# Fitting a minibinder to a bacterial aminomethyl transferase family protein

The site on this bacterial aminomethyl transferase family protein poses a problem of mixed chemistry. Its strands and loops carry nonpolar side chains among threonines, acidic residues and an arginine. A binder must cover the nonpolar surface while giving each polar group it buries a substitute for the water it loses.

Target sequence: MSDATRKMAAETPLLALHKRAGATVATWFGCALPDTFGDWQAEYRAARENVALIDKNYRMYLRFTGPDRVRYLNAILTNNIKDLTAGDGVVSLFLNPQGRIQAEIETYATTDSLFCVSYAMVREMLVPALDKFIIMDDVTLTDETDTFGTVALEGPNAAEIAKKLTSINLSDLKDLSFQETAVAGISCAMTKRSPGGVAGAEFLSTREDLPRLWKVLREAVESAGGAPTGYKALNALRLEQGIPWFGYDFGDKQIPHEAGLQDSHISYTKGCYTGQEIVERVRSRGHVNRVRVLAKFDSAEAPPAGTALMADGKEAGHVTRASFSPALQTAIGMAYVRREKSGPASELSFSSGTVTVITSPLSDS

Starting minibinder, 82 residues: GDDDDDSYNSFFSAEAAVRRAARRSGRRSSSSGPNSVEIFRLSQRAPKLRRLLSEMSDKNSPEYQALRSALDAVEAELAALQ

Structure prediction before any mutation:
């Protein structure tokens, strides 16, 4: 409708540094981020065989303080906030009353606050929406998006590099737990993240320290045989790992069960939250009509988002996001398909050939 | 869990967050006192309660009276802490 003047897309605070390193830039998660640092398939191989250094500055950060903060967030978000202890985190959804996904939110407990991580592209919707629920509860919401940034290590050597830099063994931590530490004298919070079972750590620092943190991590990563990794390579890797991305493979057109998030993002034992009626209705009735799947395409050219998938002469699904997969040597992607076509080995067609539903994630051969 | 690393020196504490917020706004002194976190919190809460009250048309409703009472308590506590 009214798009005569658009604000510039958000950009990582590291953008100038990436450009000096030769990065090409593209929009990912509504933000200007490195698409490649050169050869995206070399980055893919370094990440898969060693370690990726990742700029995660497509995020927003919120802090909740006050004595009612736990009750407040537990009544809004889909996962169990009530039982979080300091140093731990959980991933949740924020739903509208019709059960549609509005945001994916990680919530971490400190001794005196709850710290939330989400996507900057929903900040203008999410901050007012959460603030609206603060009426009688003694809670203060503070937007810390401009204060912090995040960089990450992911891959087989991530744990070794993290231990060298911090003296912390990632194997001693559970997923979504964090510890405060320092990297080359830079204060940060290190969170264990193991997406798809791949070792990983995220480092949150102030934005002032973030360029130096990136440089220290880059030196360590490159010395170990890893690489700074652009989002073109990351998209291929995460698809092979079966990891859906908010804003790509799920968002405000889905309820959690359609996206397959019911086990990881929802507590069924926590008490009431916004949108729960729809979630419980689906749980009690046993299924949804369309589900997210991982699929391979019989073409090396990745189909665009929205590509229709056909079965029995009728539209039966659509592609959300795809990439060429070096592991498969053909295109891989996620799609929503009719439930009857969602089992492994199910075949559908698209304009350029056949698409086959596959087991997620891919196994290494 | 056990929170042995909980201290006023924490990078991630509410007190550290208040100090960072004060630097961004240019405020001094009140960001470092023993009540700094509570003063900051209540200072953010009071304007919101005033806004909610200003948006209500029925000033005799139980909802209005509850918000009025909450605002009065917040303002009294701020006065006592400062």
């Amino acid at each position: 409708m009214s798009d005569a003047t658009r604000k510039m897309a958000a950009e990582t605070p590291l953008l100038a540094l990436h450009k000096r390193a030769g990065a090409t830039v593209a929009t990912w998660f509504g933000c200007a981020l490195p698409d490649t640092f050169g050869d995206w398939q070399a980055e893919y191989r370094a990440a898969r065989e060693n370690v990726a250094l990742i700029d995660k500055n497509y995020r927003m950060y919120l802090r909740f303080t006050g004595p009612d903060r736990v009750r407040y967030l537990n009544a809004i978000l889909t996962n169990n906030i009530k039982d979080l202890t300091a140093g731990d985190g959980v991933v949740s959804l924020f739903l509208n009353p019709q059960g549609r996904i509005q945001a994916e939110i990680e919530t971490y407990a400190t001794t005196d606050s709850l710290f939330c991580v989400s996507y900057a592209m929903v900040r203008e919707m999410l901050v007012p929406a959460l603030d609206k629920f603060i009426i009688m509860d003694d809670v203060t919401l503070t937007d810390e998006t401009d204060t912090f940034g995040t960089v990450a290590l992911e891959g087989p050597n991530a744990a070794e590099i993290a231990k060298k830099l911090t003296s912390i063994n990632l194997s001693d931590l559970k997923d979504l737990s964090f510890q405060e530490t320092a990297v080359a004298g830079i204060s940060c919070a290190m969170t264990k993240r193991s997406p798809g079972g791949v070792a990983g750590a995220e480092f949150l620092s102030t934005r002032e320290d973030l360029p130096r943190l990136w440089k220290v991590l880059r030196e360590a990563v490159e010395s170990a045989g890893g690489a700074p990794t652009g989002y073109k390579a990351l998209n291929a890797l995460r698809l092979e790992q079966g990891i859906p991305w908010f804003g790509y493979d799920f968002g405000d057109k889905q309820i959690p069960h359609e996206a397959g998030l019911q086990d990881s993002h929802i507590s069924y034992t926590k008490g009431c939250y916004t949108g729960q009626e729809i979630v419980e209705r689906v749980r009690s009735r046993g299924h949804v009509n369309r589900v997210r799947v991982l699929a391979k395409f019989d073409s090396a050219e990745a189909p665009p988002a929205g590509t229709a998938l056909m079965a029995d002469g009728k539209e039966a699904g659509h592609v959300t996001r795809a990439s060429f997969s070096p592991a498969l040597q053909t295109a891989i992607g996620m799609a929503y398909v009719r439930r009857e076509k969602s089992g492994p080995a199910s075949e559908l067609s698209f304009s350029s050939g056949t698409v086959t539903v596959i087991t997620s994630p891919l196994s290494d051969s | 869990g056990d929170d042995d690393d909980d201290s006023y020196n924490s990078f991630f504490s509410a007190e550290a967050a208040v100090r960072r917020a004060a630097r961004r706004s240019g405020r001094r002194s009140s960001s470092s006192g023993p009540n700094s976190v509570e003063i900051f919190r209540l200072s953010q809460r009071a304007p919101k309660l005033r806004r909610l009250l200003s948006e209500m048309s029925d000033k005799n409703s139980p909802e209005y009276q509850a918000l009025r009472s909450a605002l009065d308590a917040v303002e009294a506590e701020l006065a006592a802490l400062q």

All structures and binding effects described here are computed predictions rather than measurements. In each round, mutations are made in the best design so far, called the reference, and the variant is compared with it. Mutated positions always belong to the binder.

## Round 1: F12Y and A66F

Binder loop residue Phe12 rests against target Thr110, Phe115, Phe178, Glu180 and Leu204, with backbone hydrogen bonds to Arg63 and Glu180. Binder Ala66, in helix 5, touches target Met136. For the binder carrying F12Y and A66F, predicted association is strongly disfavored relative to the reference. The variant has no reliable bound position, and this round alone cannot separate the two mutations. Both are dropped.

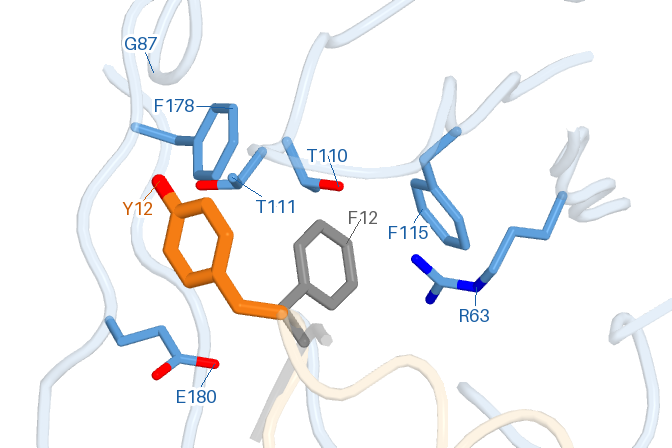
F12Y near target Arg63, Phe115, Phe178 and Glu180, with the old side chain gray, the new one orange and target residues blue. Dashes in these pictures mark polar contacts in a single prediction; some don't hold up in repeat predictions, and the text doesn't count them.

## Round 2: L67I

Leu67, in helix 5, also lies against target Met136. Of the reference and the L67I variant, neither is predicted to be the better binder. Isoleucine only grazes the methionine, suggesting that this contact can loosen at little cost. Leu67 stays.

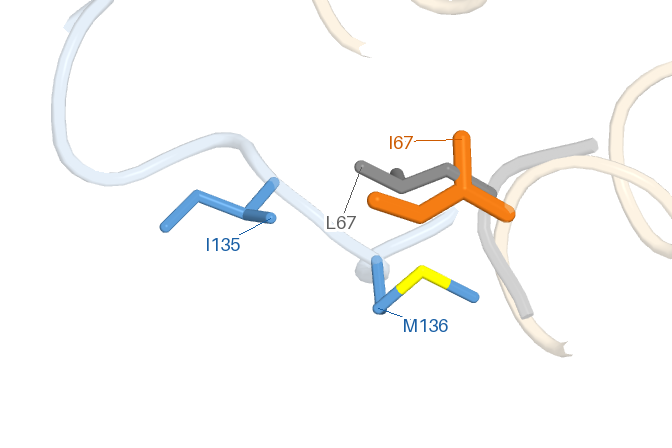
L67I beside target Ile135 and Met136.

## Round 3: F12Y

F12Y now appears alone, adding a hydroxyl to the ring that meets target Phe115, Phe178 and Leu204. In comparison to the reference, the variant shows a large loss of predicted affinity. Again no dependable complex emerges, so F12Y is sufficient to account for round 1. The hydroxyl probably lacks either room or a hydrogen-bond partner in this largely nonpolar pocket. The reference keeps Phe12.

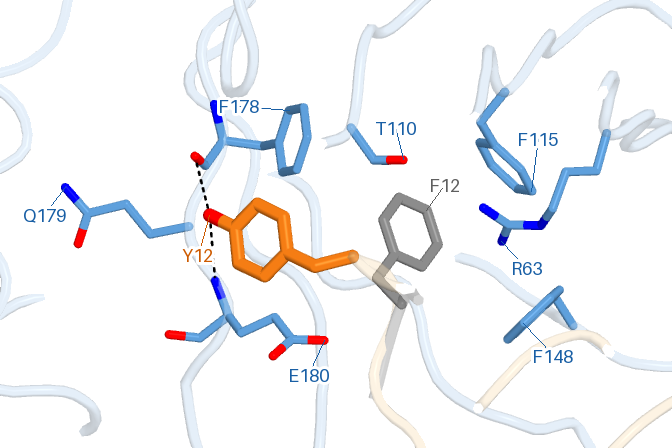
F12Y among target Thr110, Phe115, Phe148 and Phe178.

## Round 4: A17S

Ala17, in helix 2, sits against target Arg63. Introduced into the reference, A17S produces a gain in predicted binding. Serine preserves that packing and forms hydrogen bonds to target Arg63 and Glu144. The likely advantage is that a hydroxyl can both accept and donate hydrogen bonds, serving oppositely charged neighbors with little added bulk. A17S is carried forward.

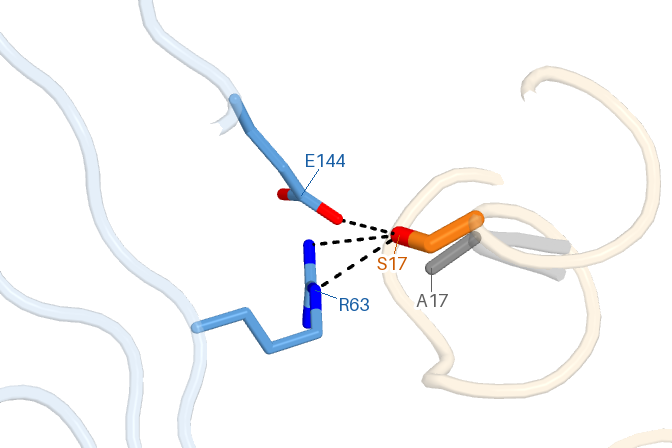
A17S with target Arg63 and Glu144.

## Round 5: L52D

In the new reference, Leu52 of helix 4 just brushes target Ile134. For binding to the target, L52D is predicted to be neutral. Aspartate makes the same marginal contact, so the position is probably exposed enough for a charge to remain hydrated. Leu52 is retained.

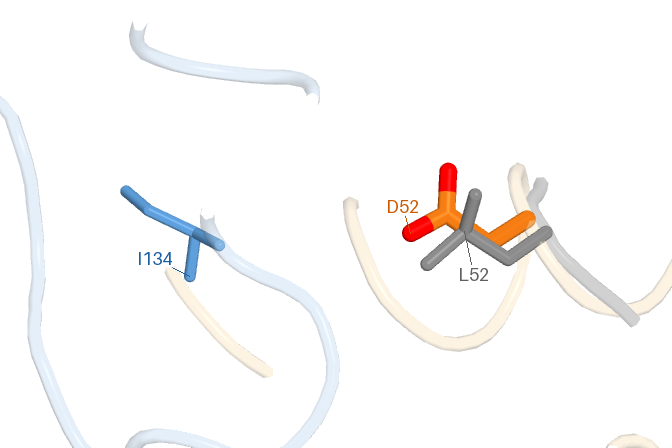
L52D beside target Ile134.

## Round 6: S10N

Loop residue Ser10 forms a hydrogen bond to target Glu180. Against the reference, S10N likely ties on predicted binding. Asparagine gives up the bond and scarcely reaches the glutamate, which suggests that the bond contributes little, perhaps because water can replace it. Ser10 stays.

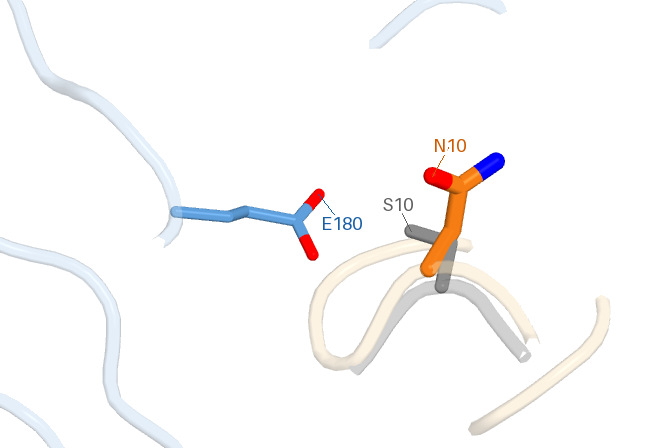
S10N beside target Glu180.

## Round 7: A66I

A66I enlarges the small helix 5 side chain that touches target Met136. For the binder carrying it, modelled association is disfavored relative to the reference. Isoleucine still contacts Met136, but binder Arg45 loses its hydrogen bond to that residue's backbone. The extra bulk may shift the target loop relative to the binder. The mutation is discarded.

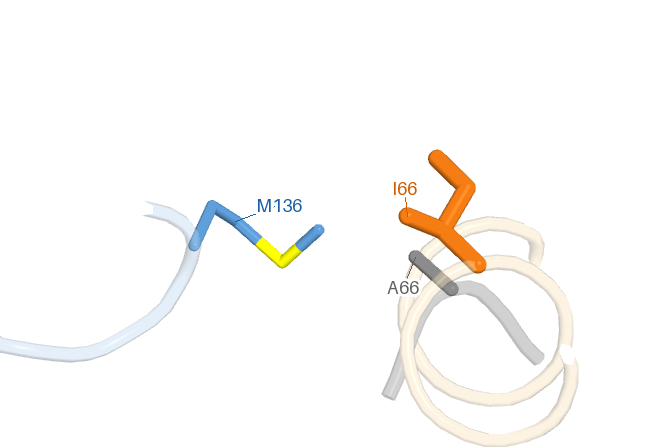
A66I next to target Met136.

## Round 8: F11S

Loop residue Phe11 lies among target Phe148, Ser187, Cys188, Leu204, Ser205 and Thr206, and makes a backbone hydrogen bond to Glu180. Of the reference and the F11S variant, the better predicted binder is the reference, by far. The variant cannot be placed on the target with confidence. Serine presumably leaves empty the space that the ring fills, removing an anchor. Phe11 remains.

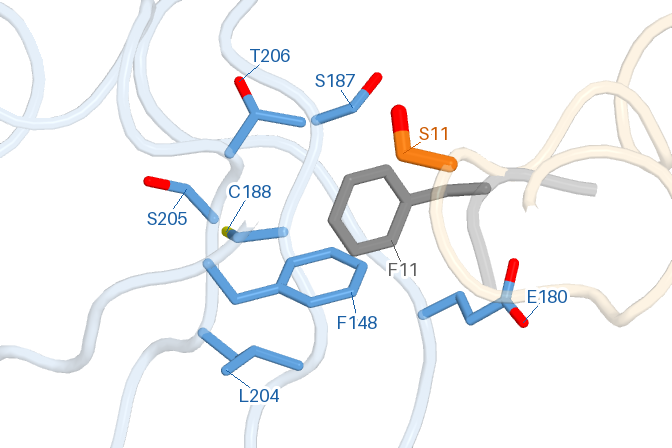
F11S among target Phe148, Glu180, Cys188 and Leu204.

## Round 9: S13T

Ser13, in the same loop, makes only glancing contact with target Arg63, Asp112 and Glu180. In comparison to the reference, the binder carrying S13T shows a gain in computed affinity.

Threonine skims the same residues as well as target Thr110 and Thr111, and binder Glu15 gains a backbone hydrogen bond to target Asp112. Meanwhile, binder Ser10 loses its bond to target Glu180, and binder Ala14 and Ser17 stop packing against target Asp112 and Arg63, respectively. Threonine's branched side chain may favor a backbone shape that suits the site, although this exchange of contacts does not settle the cause. S13T joins the reference.

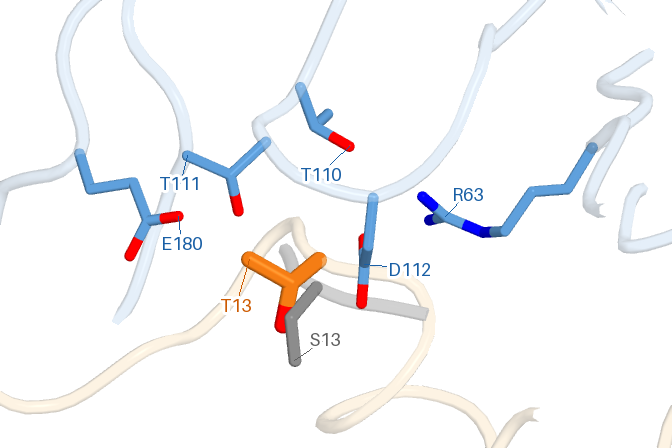
S13T near target Arg63, Thr110, Thr111, Asp112 and Glu180.

## Round 10: S7I

Ser7, in helix 1, has no persistent contact with the target. Introduced into the reference, S7I produces a large loss in predicted binding. No reliable bound arrangement is found, and the contacts do not explain why. One possibility is that isoleucine disturbs the segment leading into the binding loop. Ser7 is kept.

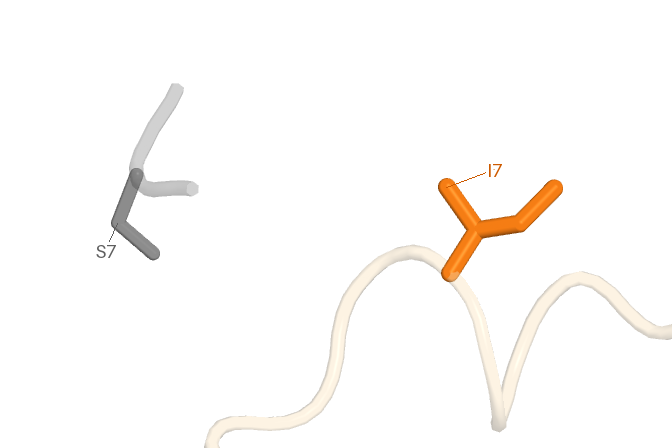
S7I, with the variant superimposed on the earlier design's pose and no target residue close enough to draw.

## Round 11: A14N

Ala14, in helix 2, makes a backbone hydrogen bond to target Asp112. For binding to the target, A14N is predicted to be severely detrimental. The variant's position on the target becomes uncertain. A backbone bond requires close approach, which may leave too little room for a side chain larger than a methyl group. The mutation is not adopted.

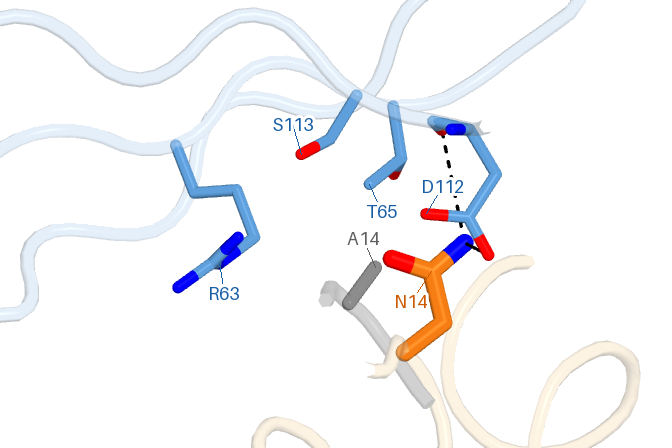
A14N near target Arg63, Thr65, Asp112 and Ser113.

## Round 12: F12L and E77R

Phe12 now contacts target Thr110, Phe115, Phe178, Glu180, Ala189 and Leu204, whereas binder Glu77, in helix 5, has no lasting target partner. Against the reference, the combination of F12L and E77R likely wins on predicted binding.

Leu12 keeps the backbone bonds to target Arg63 and Glu180 and the packing against Thr110, Phe115, Phe178 and Leu204. It no longer packs against Ala189 or Glu180, and binder Phe11 picks up the Glu180 contact. Binder Arg77 finds no steady partner. Leucine may fit the pocket more comfortably, or the charge reversal may favor this acidic site from a distance. Neither mutation is tested alone, so neither can take the credit. Both are carried forward.

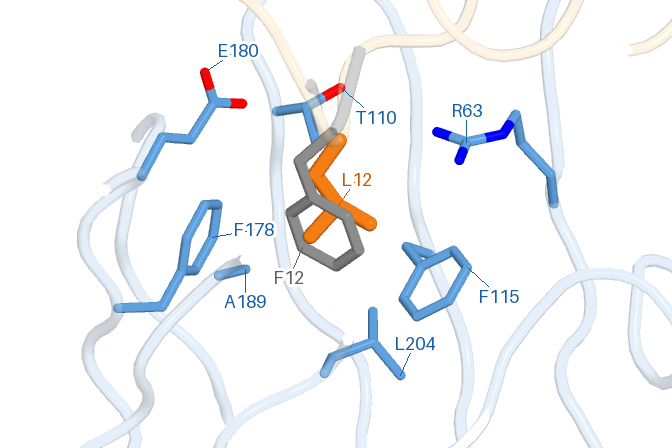
F12L among target Thr110, Phe115, Phe178, Ala189 and Leu204.

## Round 13: A14L

Ala14 still makes its backbone bond to target Asp112, and A14L gives it a larger nonpolar side chain. For this variant, predicted association is strongly disfavored relative to the reference. Leucine keeps the bond and adds packing against target Arg63 and Thr65, but binder Phe40 loses contact with target Thr142. Since polar asparagine and nonpolar leucine both fare badly, size is the likely problem: the added bulk may wedge the surfaces apart. Ala14 stays.

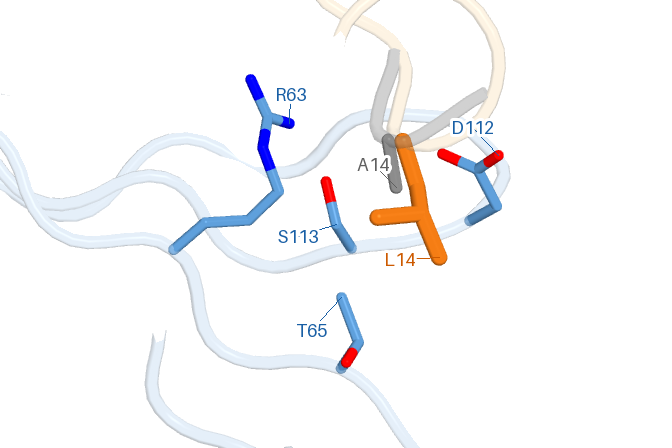
A14L with target Arg63, Thr65, Asp112 and Ser113.

## Round 14: D5E

Asp5, in helix 1, makes no sustained target contact, and D5E lengthens it by a methylene group. Of the reference and this variant, the reference is predicted to be much the better binder. Glu5 also lacks a partner, yet binder Leu12 and Phe40 lose their packing against target Leu204 and Thr142, respectively, and binder Glu15 loses its backbone bond to target Asp112. The binder seems to sit differently, for reasons the contacts leave unclear. Asp5 is retained.

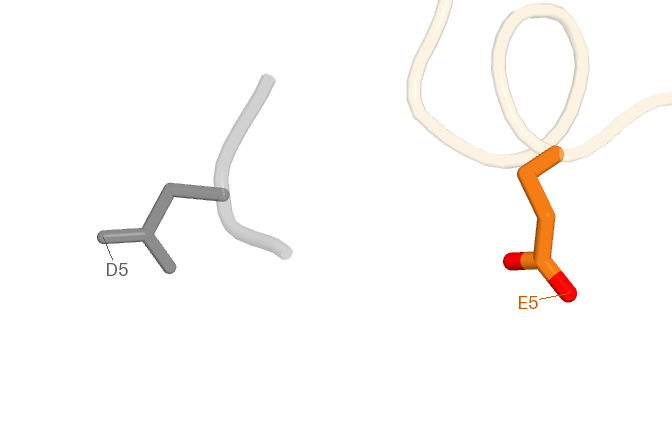
D5E, with the old binder superimposed on the new pose and no target residue close enough to draw.

## Round 15: R41H and S69A

Arg41, in helix 4, lies along target Thr65, Gly66 and Thr140, with a salt bridge to Asp138 and a backbone hydrogen bond to Thr140. Binder Ser69, in helix 5, has no regular target contact. In comparison to the reference, the binder carrying R41H and S69A shows a large loss of expected affinity. No trustworthy complex is obtained. Histidine, shorter and mostly uncharged, probably cannot maintain the salt bridge, but a contribution from S69A cannot be excluded. Both are dropped.

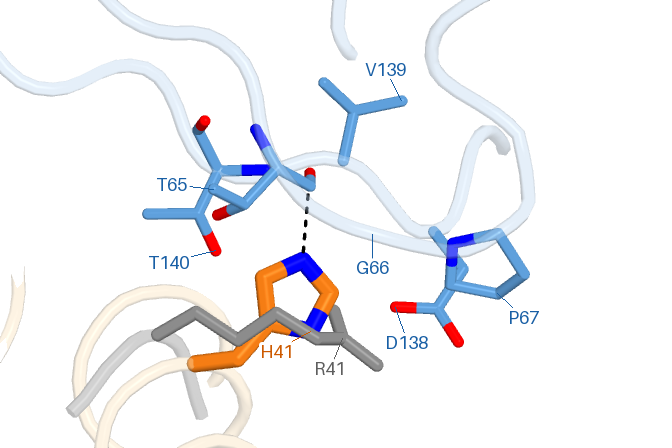
R41H near target Thr65, Gly66, Asp138 and Thr140.

## Round 16: S10N and A70L

Ser10 now only brushes target Glu180, and binder Ala70, in helix 5, lightly touches target Met136. Introduced into the reference, S10N and A70L produce a large loss in modelled binding. The variant has no well-defined placement. The tie in round 6 casts suspicion on A70L, which might crowd target Met136, but that tie involves an earlier reference and A70L is never isolated. Neither is kept.

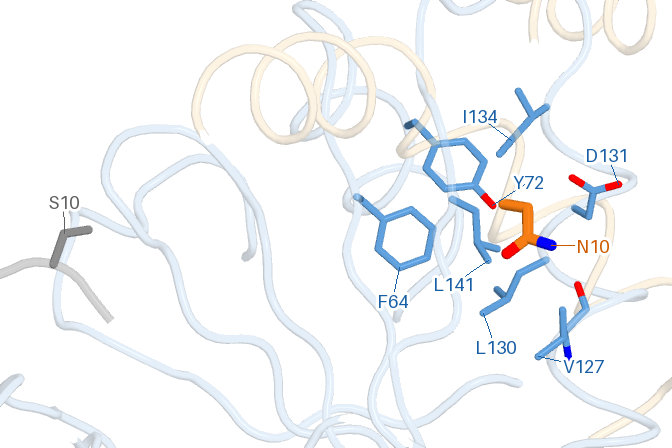
S10N, with the variant superimposed on the earlier design's pose and target residues including Phe64, Tyr72, Asp131 and Ile134.

## The resulting design

The best design is the one from round 12. It carries F12L, S13T, A17S and E77R, has a confidently modelled interface, and is predicted to bind far better than the starting design.

Final sequence: GDDDDDSYNSFLTAEASVRRAARRSGRRSSSSGPNSVEIFRLSQRAPKLRRLLSEMSDKNSPEYQALRSALDAVEARLAALQ

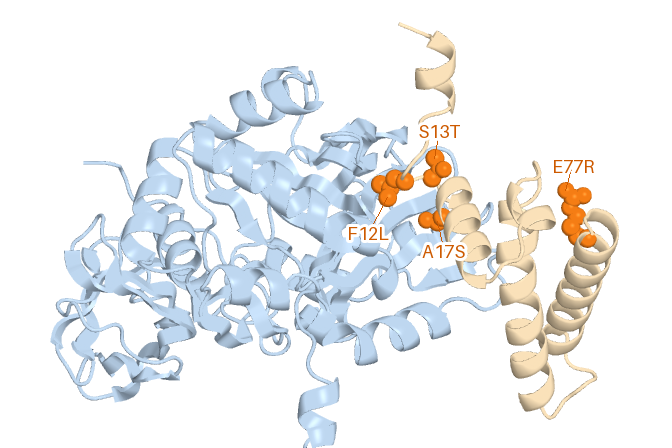
The whole final complex, with the target pale blue, the binder pale orange and side chains that differ from the start as orange spheres.

## What this target wants from a binder

The predictions favor a loop with two nonpolar anchors on the target's strands: phenylalanine at binder position 11, against target Phe148 and Leu204, and leucine or phenylalanine at 12, against target Phe115 and Phe178. Backbone hydrogen bonds to target Arg63, Asp112 and Glu180 hold this region in place. Nearby, the favored binder residues are threonine at 13, a small alanine at 14, and serine at 17 to bond with target Arg63 and Glu144.

In the modelled complex, helix 4 supplies long, positively charged side chains. Binder Arg41 and Arg45 pair with target Asp138, and binder Lys48 with target Asp131, although none is varied alone. Binder Ala66 and Leu67 provide nonpolar cover for target Met136.

The predictions disfavor serine at binder position 11, tyrosine at 12, and added bulk at 14, 66 and possibly 70. Positions 10, 52 and 67 tolerate the single mutations tried, but the results at Asp5 and Ser7 argue against assuming that a residue without target contacts is free to change.